# Reshaping a nanobody against a bacterial nuclease

The target is a nuclease from Pseudomonadota, possibly one domain of it: MRLVIFLLTLSALGQSAFAETVITGDQFRVVDGDTVHIGSHKIRLIGIDAPERHQQCRNDENIRWDCGRVATDMLAGMLESADGGIRCVITGRDKYQRLLGTCYANMGDGGSVEGGIDVQKALIRSGFAVAEYADQYIPDEEAARKAERGIWSGCFTRPKKWRRKHRDCD

The starting nanobody, numbered sequentially rather than by an antibody scheme: EVQLVESGGGLVQPGRSLTLSCAASGSGSSWFFSGWYRQAPGKQRELVAAILLASTKYADSVKGRFTISRDNAKNSIYLQMNSLRPEDTALYYCARSAPGPGRYYYWGQGTQVTVSS

Structure prediction before any mutation:
């Protein structure tokens, strides 16, 4: 596993240095639909909320399906498809000591890796997470809902609410 | 066993259009990644267009000219290439990944696109 931390320091006429933390790697473990471990780093994908691991949803025939497990599998499959590795830009840490990050999938030798493909965006547009805690992915959620993809193919309870009440639909 | 077969390459004049197709044979599958790559002589292979789940991305050099699309019923992806330029000349490959132990990444053998007057 290659873990690369890139720190950008900027000093201009006595100003304090900027640091941007970037974690990269090609060996990882997916914990659930919005949490991944790269080496020893626990990373929470910011701006999204995935169905909880044991959460169930309803499909278009009103049949229950394990949307939490499926969301976890979709994240894992997507990251495993990143032949050129995963790059996560860290912007903070939560109270559980997870790094808060935006992750990008590098899909091979393809040169123009201007950050790769946004993993959060891909999950939301596919209907395996909802936009939560920030506005940047709201248009991607609207695209998934309009296309009735994934969890939007039937009814479900948003994961934040589900954690309180454990209902299939709301 | 899954096989990917590209078609649609050829010799075209600058400014013209061409559509590449990539059909997957074998058992149908959930595809996580589908992409078009190209490799020009003396250059490294580059990603041209990709679908990751339902999100698309393009290389800057082709944005606005090329469109990737998917037809799940035909188990195929396409690359619509408009306003072709001589620098688009390359061997074009499709690649797709499927679920399974260790995740499988499949490549086609490539189709040549030559843009010349």
């Amino acid at each position: 596993m290659r873990l690369v931390i890139f720190l950008l320091t900027l000093s201009a006429l006595g100003q304090s240095a900027f640091a941007e933390t970037v974690i990269t790697g090609d060996q990882f473990r997916v914990v659930d639909g919005d949490t991944v471990h790269i080496g020893s780093h626990k990373i929470r994908l910011i701006g999204i909320d995935a169905p909880e691991r044991h959460q169930q949803c309803r499909n278009d025939e009103n049949i229950r399906w394990d949307c939490g497990r499926v969301a976890t599998d979709m994240l894992a499959g997507m990251l495993e498809s990143a032949d050129g590795g995963i790059r996560c830009v860290i912007t903070g840490r939560d109270k559980y000591q997870r790094l808060l990050g935006t992750c990008y999938a590098n899909m091979g030798d393809g040169g123009s890796v201007e950050g790769g493909i946004d993993v959060q965006k891909a999950l939301i547009r596919s209907g395996f997470a909802v936009a939560e805690y920030a506005d940047q992915y709201i248009p991607d959620e609207e695209a998934a809902r309009k296309a009735e993809r994934g969890i939007w193919s039937g009814c479900f309870t948003r994961p934040k609410k589900w954690r309180r009440k454990h209902r299939d639909c709301d | 066993e899954v096989q990917l077969v590209e078609s649609g390459g050829g010799l075209v004049q600058p400014g013209r259009s061409l559509t590449l197709s990539c059909a997957a044979s074998g058992s149908g599958s959930s595809w996580f990644f589908s992409g078009w790559y190209r490799q020009a002589p003396g250059k490294q292979r580059e990603l041209v267009a990709a679908i990751l789940l339902a999100s698309t991305k393009y290389a800057d050099s082709v944005k606005g000219r090329f469109t990737i699309s998917r037809d799940n019923a035909k188990n195929s992806i396409y690359l619509q290439m408009n306003s072709l330029r001589p620098e688009d000349t390359a061997l074009y490959y499709c690649a797709r990944s499927a679920p399974g132990p260790g995740r499988y990444y499949y490549w086609g053998q490539g189709t040549q696109v030559t843009v010349s007057s």

Every structure and every effect on binding here is a computed prediction, not a measurement.

## 1. F32V

Problem: How does F32V in the nanobody's CDR1 change predicted binding?

Solution: It erodes predicted binding. Like Phe32, valine lies against target Met74 and Gly77, and it adds Met78. Contacts elsewhere rearrange, however, and binder Ala54 and Lys57 lose hydrogen bonds to target Ser126 and Gly116. Valine may be too small for this helical surface. The starting design remains the incumbent.

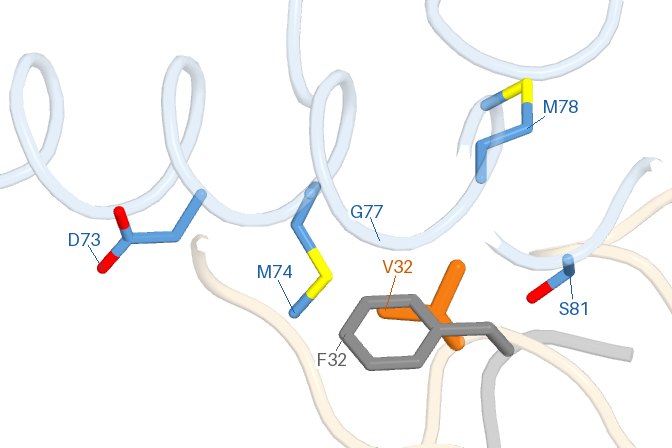
F32V beside target Met74, Gly77 and Met78, with the old side chain gray, the new one orange and target residues blue. Only one of the repeated predictions is pictured each time, with dashes for its possible hydrogen bonds; a bond that most other predictions lack is treated as absent in the text.

## 2. K57Y

Problem: Would the K57Y mutant be expected to bind less well than the incumbent?

Solution: Yes, it is predicted to bind far less well. In CDR2, Lys57 rests against target Gly116 and Ile117 and hydrogen-bonds to the Gly116 backbone. The mutant cannot be placed reliably, perhaps because a rigid ring fits this loop less easily than flexible lysine.

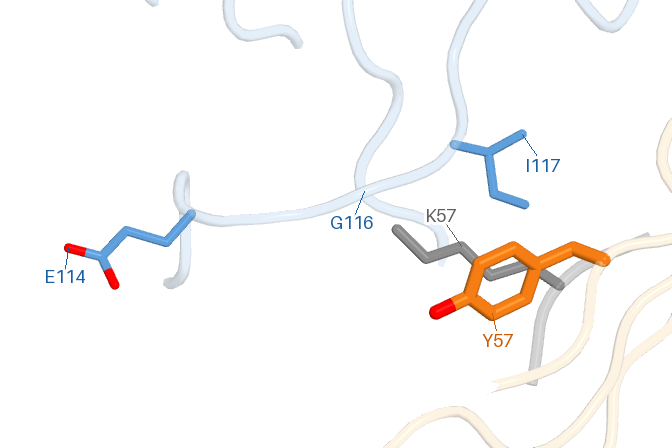
K57Y with target Glu114, Gly116 and Ile117.

## 3. A50L/K57Q

Problem: Is the A50L/K57Q mutant predicted to improve on the incumbent?

Solution: No, it is a large predicted step backward. Ala50 in CDR2 only grazes target Ile117, and leucine adds bulk there, while glutamine removes the charge and some of the reach of binder Lys57. No dependable bound structure emerges, and neither swap can be blamed alone.

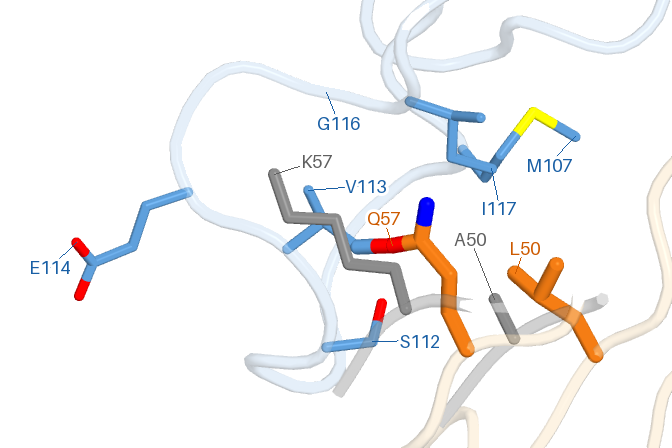
A50L/K57Q with target Met107, Gly116 and Ile117.

## 4. S97Q

Problem: Is S97Q likely to improve, impair or maintain binding?

Solution: It is predicted to impair binding severely. Ser97 in CDR3 hydrogen-bonds to target Ser81. Glutamine is also polar but may be too long for that spacing, although the mutant's placement is too uncertain to confirm this.

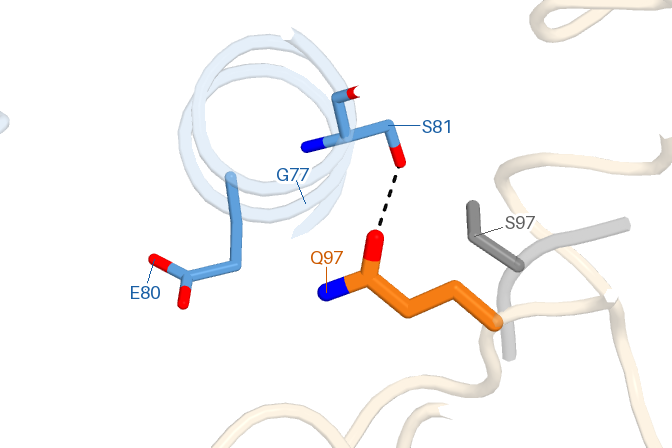
S97Q with target Gly77, Glu80 and Ser81.

## 5. L53I

Problem: Is the L53I mutant a poorer predicted binder than the incumbent?

Solution: Yes, it is modelled as much poorer. Leu53 in CDR2 nestles against Met74, Met78 and Ser126 on the target's helices. Isoleucine is equally hydrophobic but branches nearer the backbone, which may crowd the site. The mutant has no convincing bound arrangement to inspect.

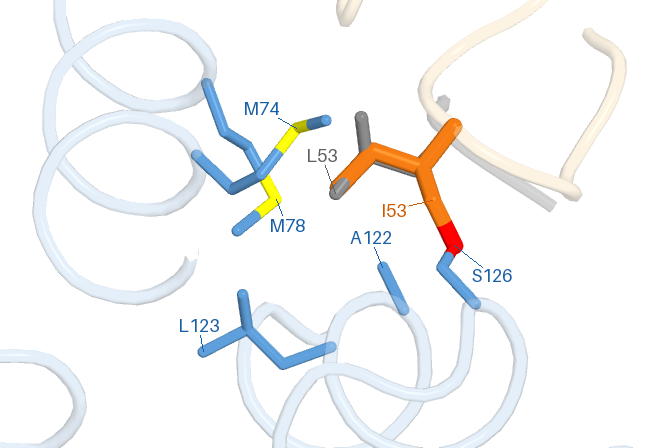
L53I with target Met74, Met78 and Ser126.

## 6. L52W

Problem: Briefly, what does L52W do to predicted binding?

Solution: It sharply erodes predicted binding. Leu52 in CDR2 sits among target Met78, Met107, Ile117 and Ala122, a hydrophobic patch well suited to leucine. The mutant's position is unresolved, plausibly because tryptophan overfills that space.

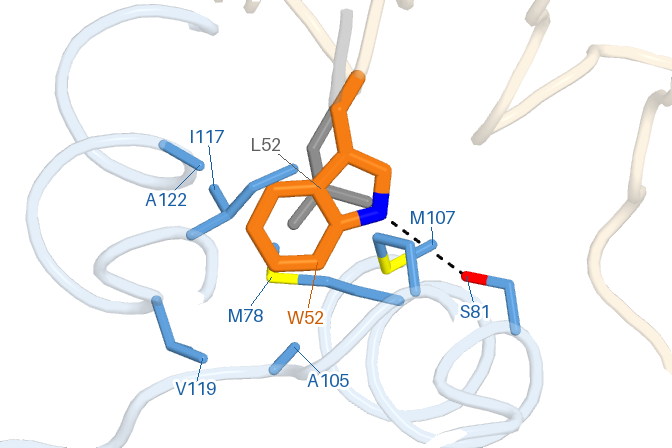
L52W with target Met78, Met107, Ile117 and Ala122.

## 7. F32I

Problem: Would the F32I mutant be expected to bind less well than the incumbent?

Solution: No, it is predicted to bind better. Ile32 keeps target Gly77 and trades Met74 for Met78, while binder Leu47 gains contact with target Asp109. Binder Lys57 loses its hydrogen bond just as with F32V, so that loss alone is unlikely to explain valine's result. Isoleucine's extra carbon may give a snugger fit. F32I is carried forward.

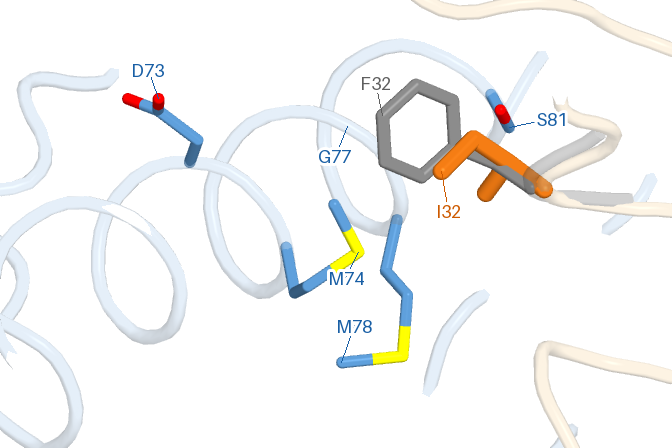
F32I with target Met74, Gly77 and Met78.

## 8. F33Y

Problem: Is the F33Y mutant a predicted improvement on the incumbent?

Solution: No, the prediction is a large step backward. Both rings at this CDR1 position lean on target Met107, though binder Glu46 loses contact with target Ser112. The added hydroxyl may be costly to bury, but the contacts do not explain so large a drop.

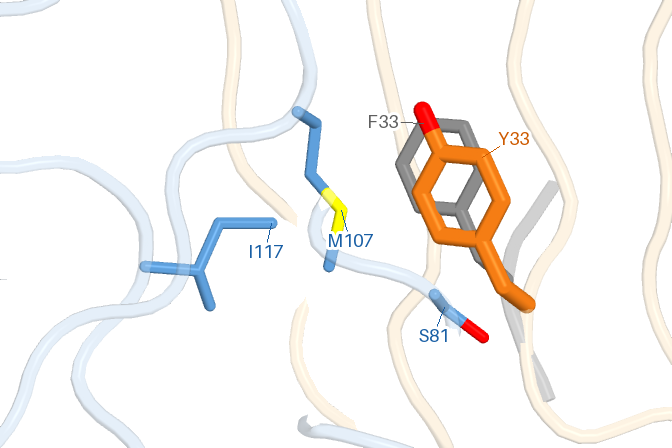
F33Y with target Ser81, Met107 and Ile117.

## 9. L53H

Problem: Would you estimate that L53H improves, impairs or maintains binding?

Solution: It is expected to impair binding greatly. Binder Leu53 offers a nonpolar surface to target Met74 and Met78, whereas histidine brings a polar ring. Shape or polarity could be responsible, and without a trustworthy complex they cannot be separated.

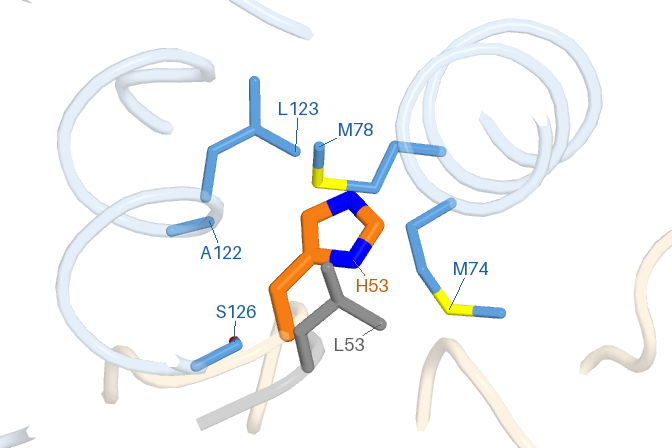
L53H laid onto the incumbent's pose, with target Met74, Met78 and Ser126.

## 10. L53F/A59R

Problem: Is the L53F/A59R mutant modelled as a poorer binder than the incumbent?

Solution: Yes, a far poorer predicted binder. Phe53 keeps leucine's partners, and Arg59 in CDR2 retains alanine's contact with target Ser112 while adding a hydrogen bond to its backbone. Binder Lys57 also gains a hydrogen bond, but Glu46, Leu47 and Ala54 lose packing against target Ser112, Asp109 and Ser126, respectively. Either larger side chain may disturb the wider fit.

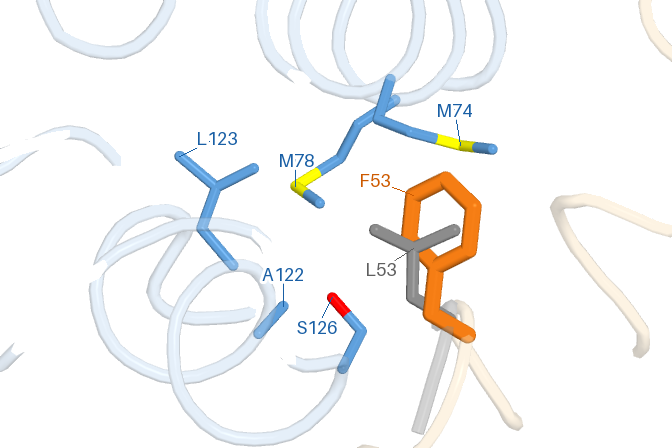
L53F with target Met74, Met78 and Ser126.

## 11. A54Q/S97L

Problem: In short, how does A54Q/S97L change predicted binding?

Solution: It erodes predicted binding badly. Ala54 in CDR2 tucks against target Arg125, Ser126 and Arg149, where glutamine may lack room. Leucine at binder position 97 removes the hydroxyl that bonds to target Ser81. The mutant has no reliable placement, and either swap could be the cause.

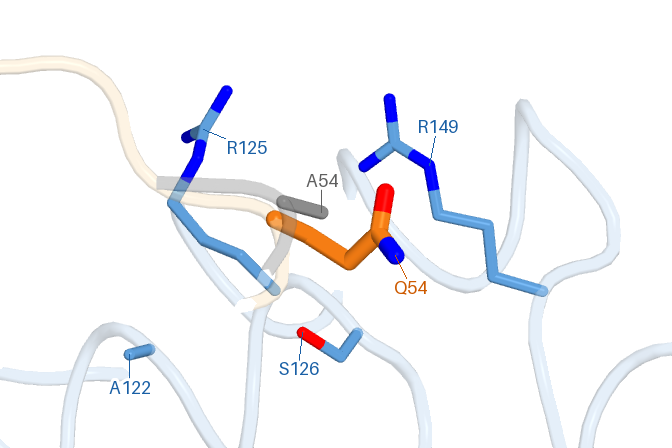
A54Q laid onto the incumbent's pose, with target Arg125, Ser126 and Arg149.

## 12. K57F

Problem: Would the K57F mutant be expected to bind less well than the incumbent?

Solution: Yes, its predicted binding is much weaker. In the incumbent, Lys57 lies along target Val113 and Ile117. Those nonpolar neighbours might seem to suit phenylalanine, yet no credible complex results. Together with K57Y, this suggests that aromatic rings fit poorly here.

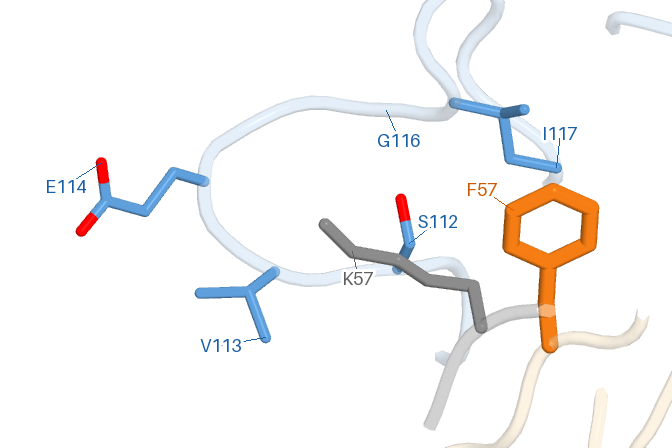
K57F with target Val113, Glu114 and Ile117.

## 13. F33L

Problem: Does the prediction make the F33L mutant an improvement on the incumbent?

Solution: No, it is a predicted step backward. Leu33 keeps target Met107 and adds Ser81, and binder Lys57 gains a hydrogen bond to target Glu114. However, framework residues Glu46 and Leu47 lose their links to target Ser112. With tyrosine also disfavored, phenylalanine's plain ring seems the best match of those tried.

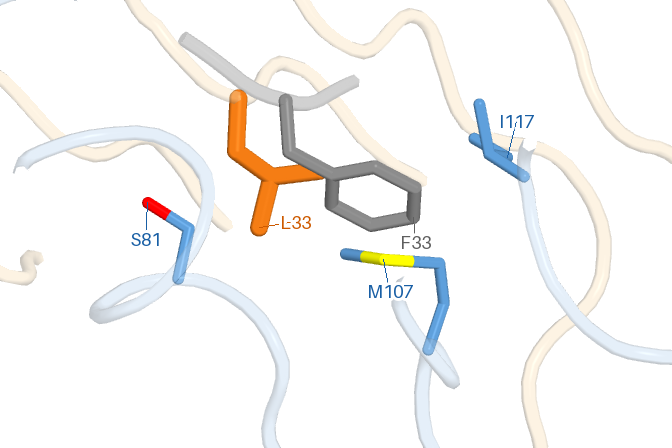
F33L with target Ser81, Met107 and Ile117.

## 14. L53R

Problem: Is L53R likely to improve, impair or maintain binding?

Solution: It is predicted to impair binding heavily. Arginine would bring a long, charged side chain to where binder Leu53 meets target Met74 and Met78. Crowding or buried charge is plausible, but the bound geometry remains uncertain.

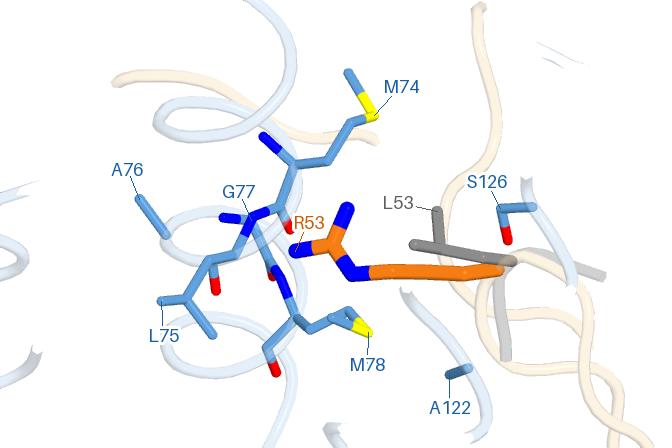
L53R laid onto the incumbent's pose, with target Met74, Met78 and Ser126.

## 15. S55L

Problem: Is the S55L mutant a poorer predicted binder than the incumbent?

Solution: No, it is predicted to be a better one. Ser55 in CDR2 touches target Ala122, and leucine extends that contact to Ile117 and Lys121. Binder Leu47 also moves from target Asp109 to Met107. Leu55 probably covers nonpolar surface that serine cannot reach, including the lysine's hydrocarbon stem. S55L joins F32I in the incumbent.

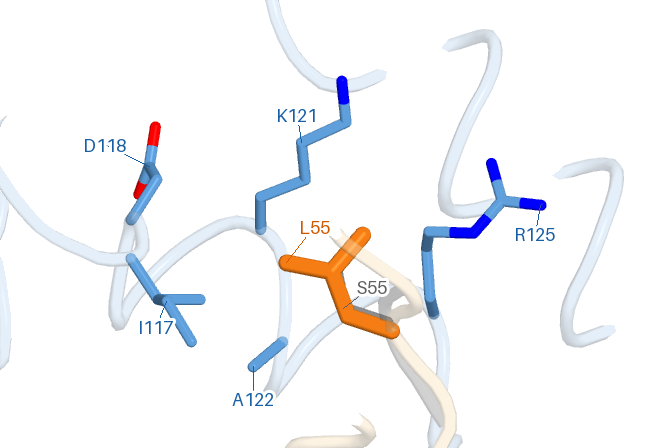
S55L with target Ile117, Lys121 and Ala122.

## 16. L53G/Y105R

Problem: How does L53G/Y105R change predicted binding?

Solution: It boosts predicted binding. Tyr105 in CDR3 rests against target Ser81 and Asp83. Arginine forms a salt bridge with that aspartate and hydrogen-bonds to the backbones of target Ser81 and Met107. Gly53 gives up leucine's packing and only skims target Met78 and Ser126. Binder Tyr37 and Leu52 gain contact with target Asp109 and Met107, while binder Ser97 loses its hydrogen bond.

The arginine may pay for the lost packing, or glycine may relieve crowding. Neither swap is tested alone, so the gain belongs to the pair, and both are carried forward.

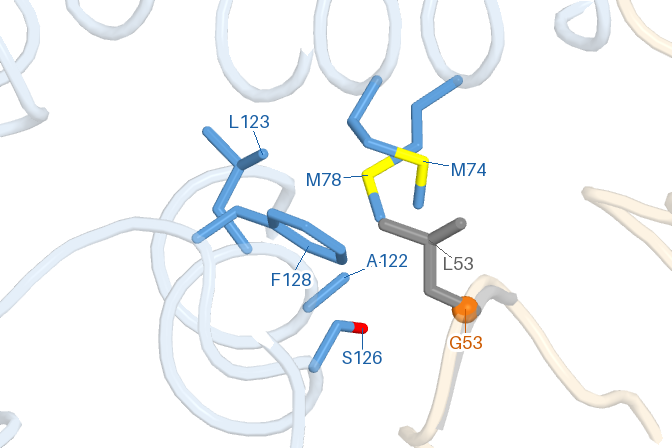
L53G with target Met74, Met78 and Ser126.

## 17. P99N/G100T

Problem: Would the P99N/G100T mutant be expected to bind less well than the incumbent?

Solution: Yes, it is predicted to bind less well. Before and after, these CDR3 residues only brush the target around Glu80. Yet the nanobody shifts, its Tyr37 losing target Asp109 and its Leu47 and Lys57 losing target Val113. Proline, glycine or both may help shape the loop. The incumbent stays.

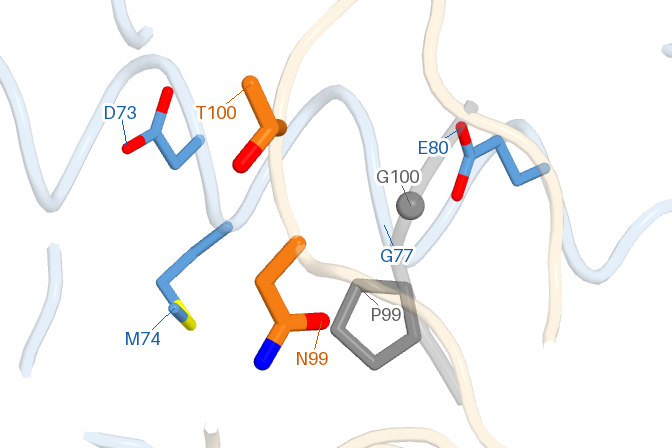
P99N/G100T with target Asp73, Met74, Gly77 and Glu80.

## What this target wants

The best design carries F32I/L53G/S55L/Y105R. Its interface is modelled with confidence, and it is predicted to bind far better than the starting nanobody.

Its sequence: EVQLVESGGGLVQPGRSLTLSCAASGSGSSWIFSGWYRQAPGKQRELVAAILGALTKYADSVKGRFTISRDNAKNSIYLQMNSLRPEDTALYYCARSAPGPGRYRYWGQGTQVTVSS

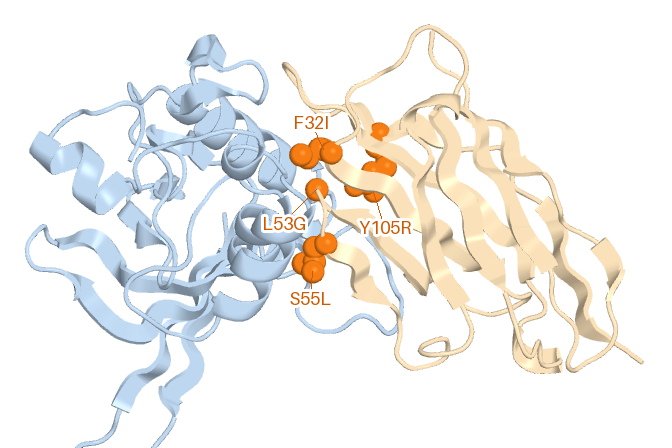
The final complex, with the target pale blue, the binder pale orange and side chains that differ from the start as orange spheres.

The predictions favor a hydrophobic center built from carefully sized side chains. Binder Ile32 covers target Met74, Gly77 and Met78, and binder Phe33 meets target Met107. In CDR2, Leu52 fills the patch of target Met78, Met107, Ile117 and Ala122, while Leu55 lies along target Lys121, Ala122 and Arg125.

Around that center, they favor arginine at binder position 105, facing target Asp83 and nearby backbone, in combination with glycine at 53. They also favor keeping the binder's small Ala54 beside target Ser126 and its flexible Lys57 along target Val113 and Ile117. The framework contributes too, with Tyr37, Glu46 and Leu47 holding the target loop from Met107 to Val113.

On the binder, the predictions argue against valine at 32, tyrosine or leucine at 33, tryptophan at 52, aromatic rings at 57, and isoleucine, histidine or arginine at 53. Enlarging Ser97 or replacing Pro99 and Gly100 together is also disfavored. Several mutants gain a local contact yet have weaker predicted binding, so a swap is best judged by the fit of the whole interface.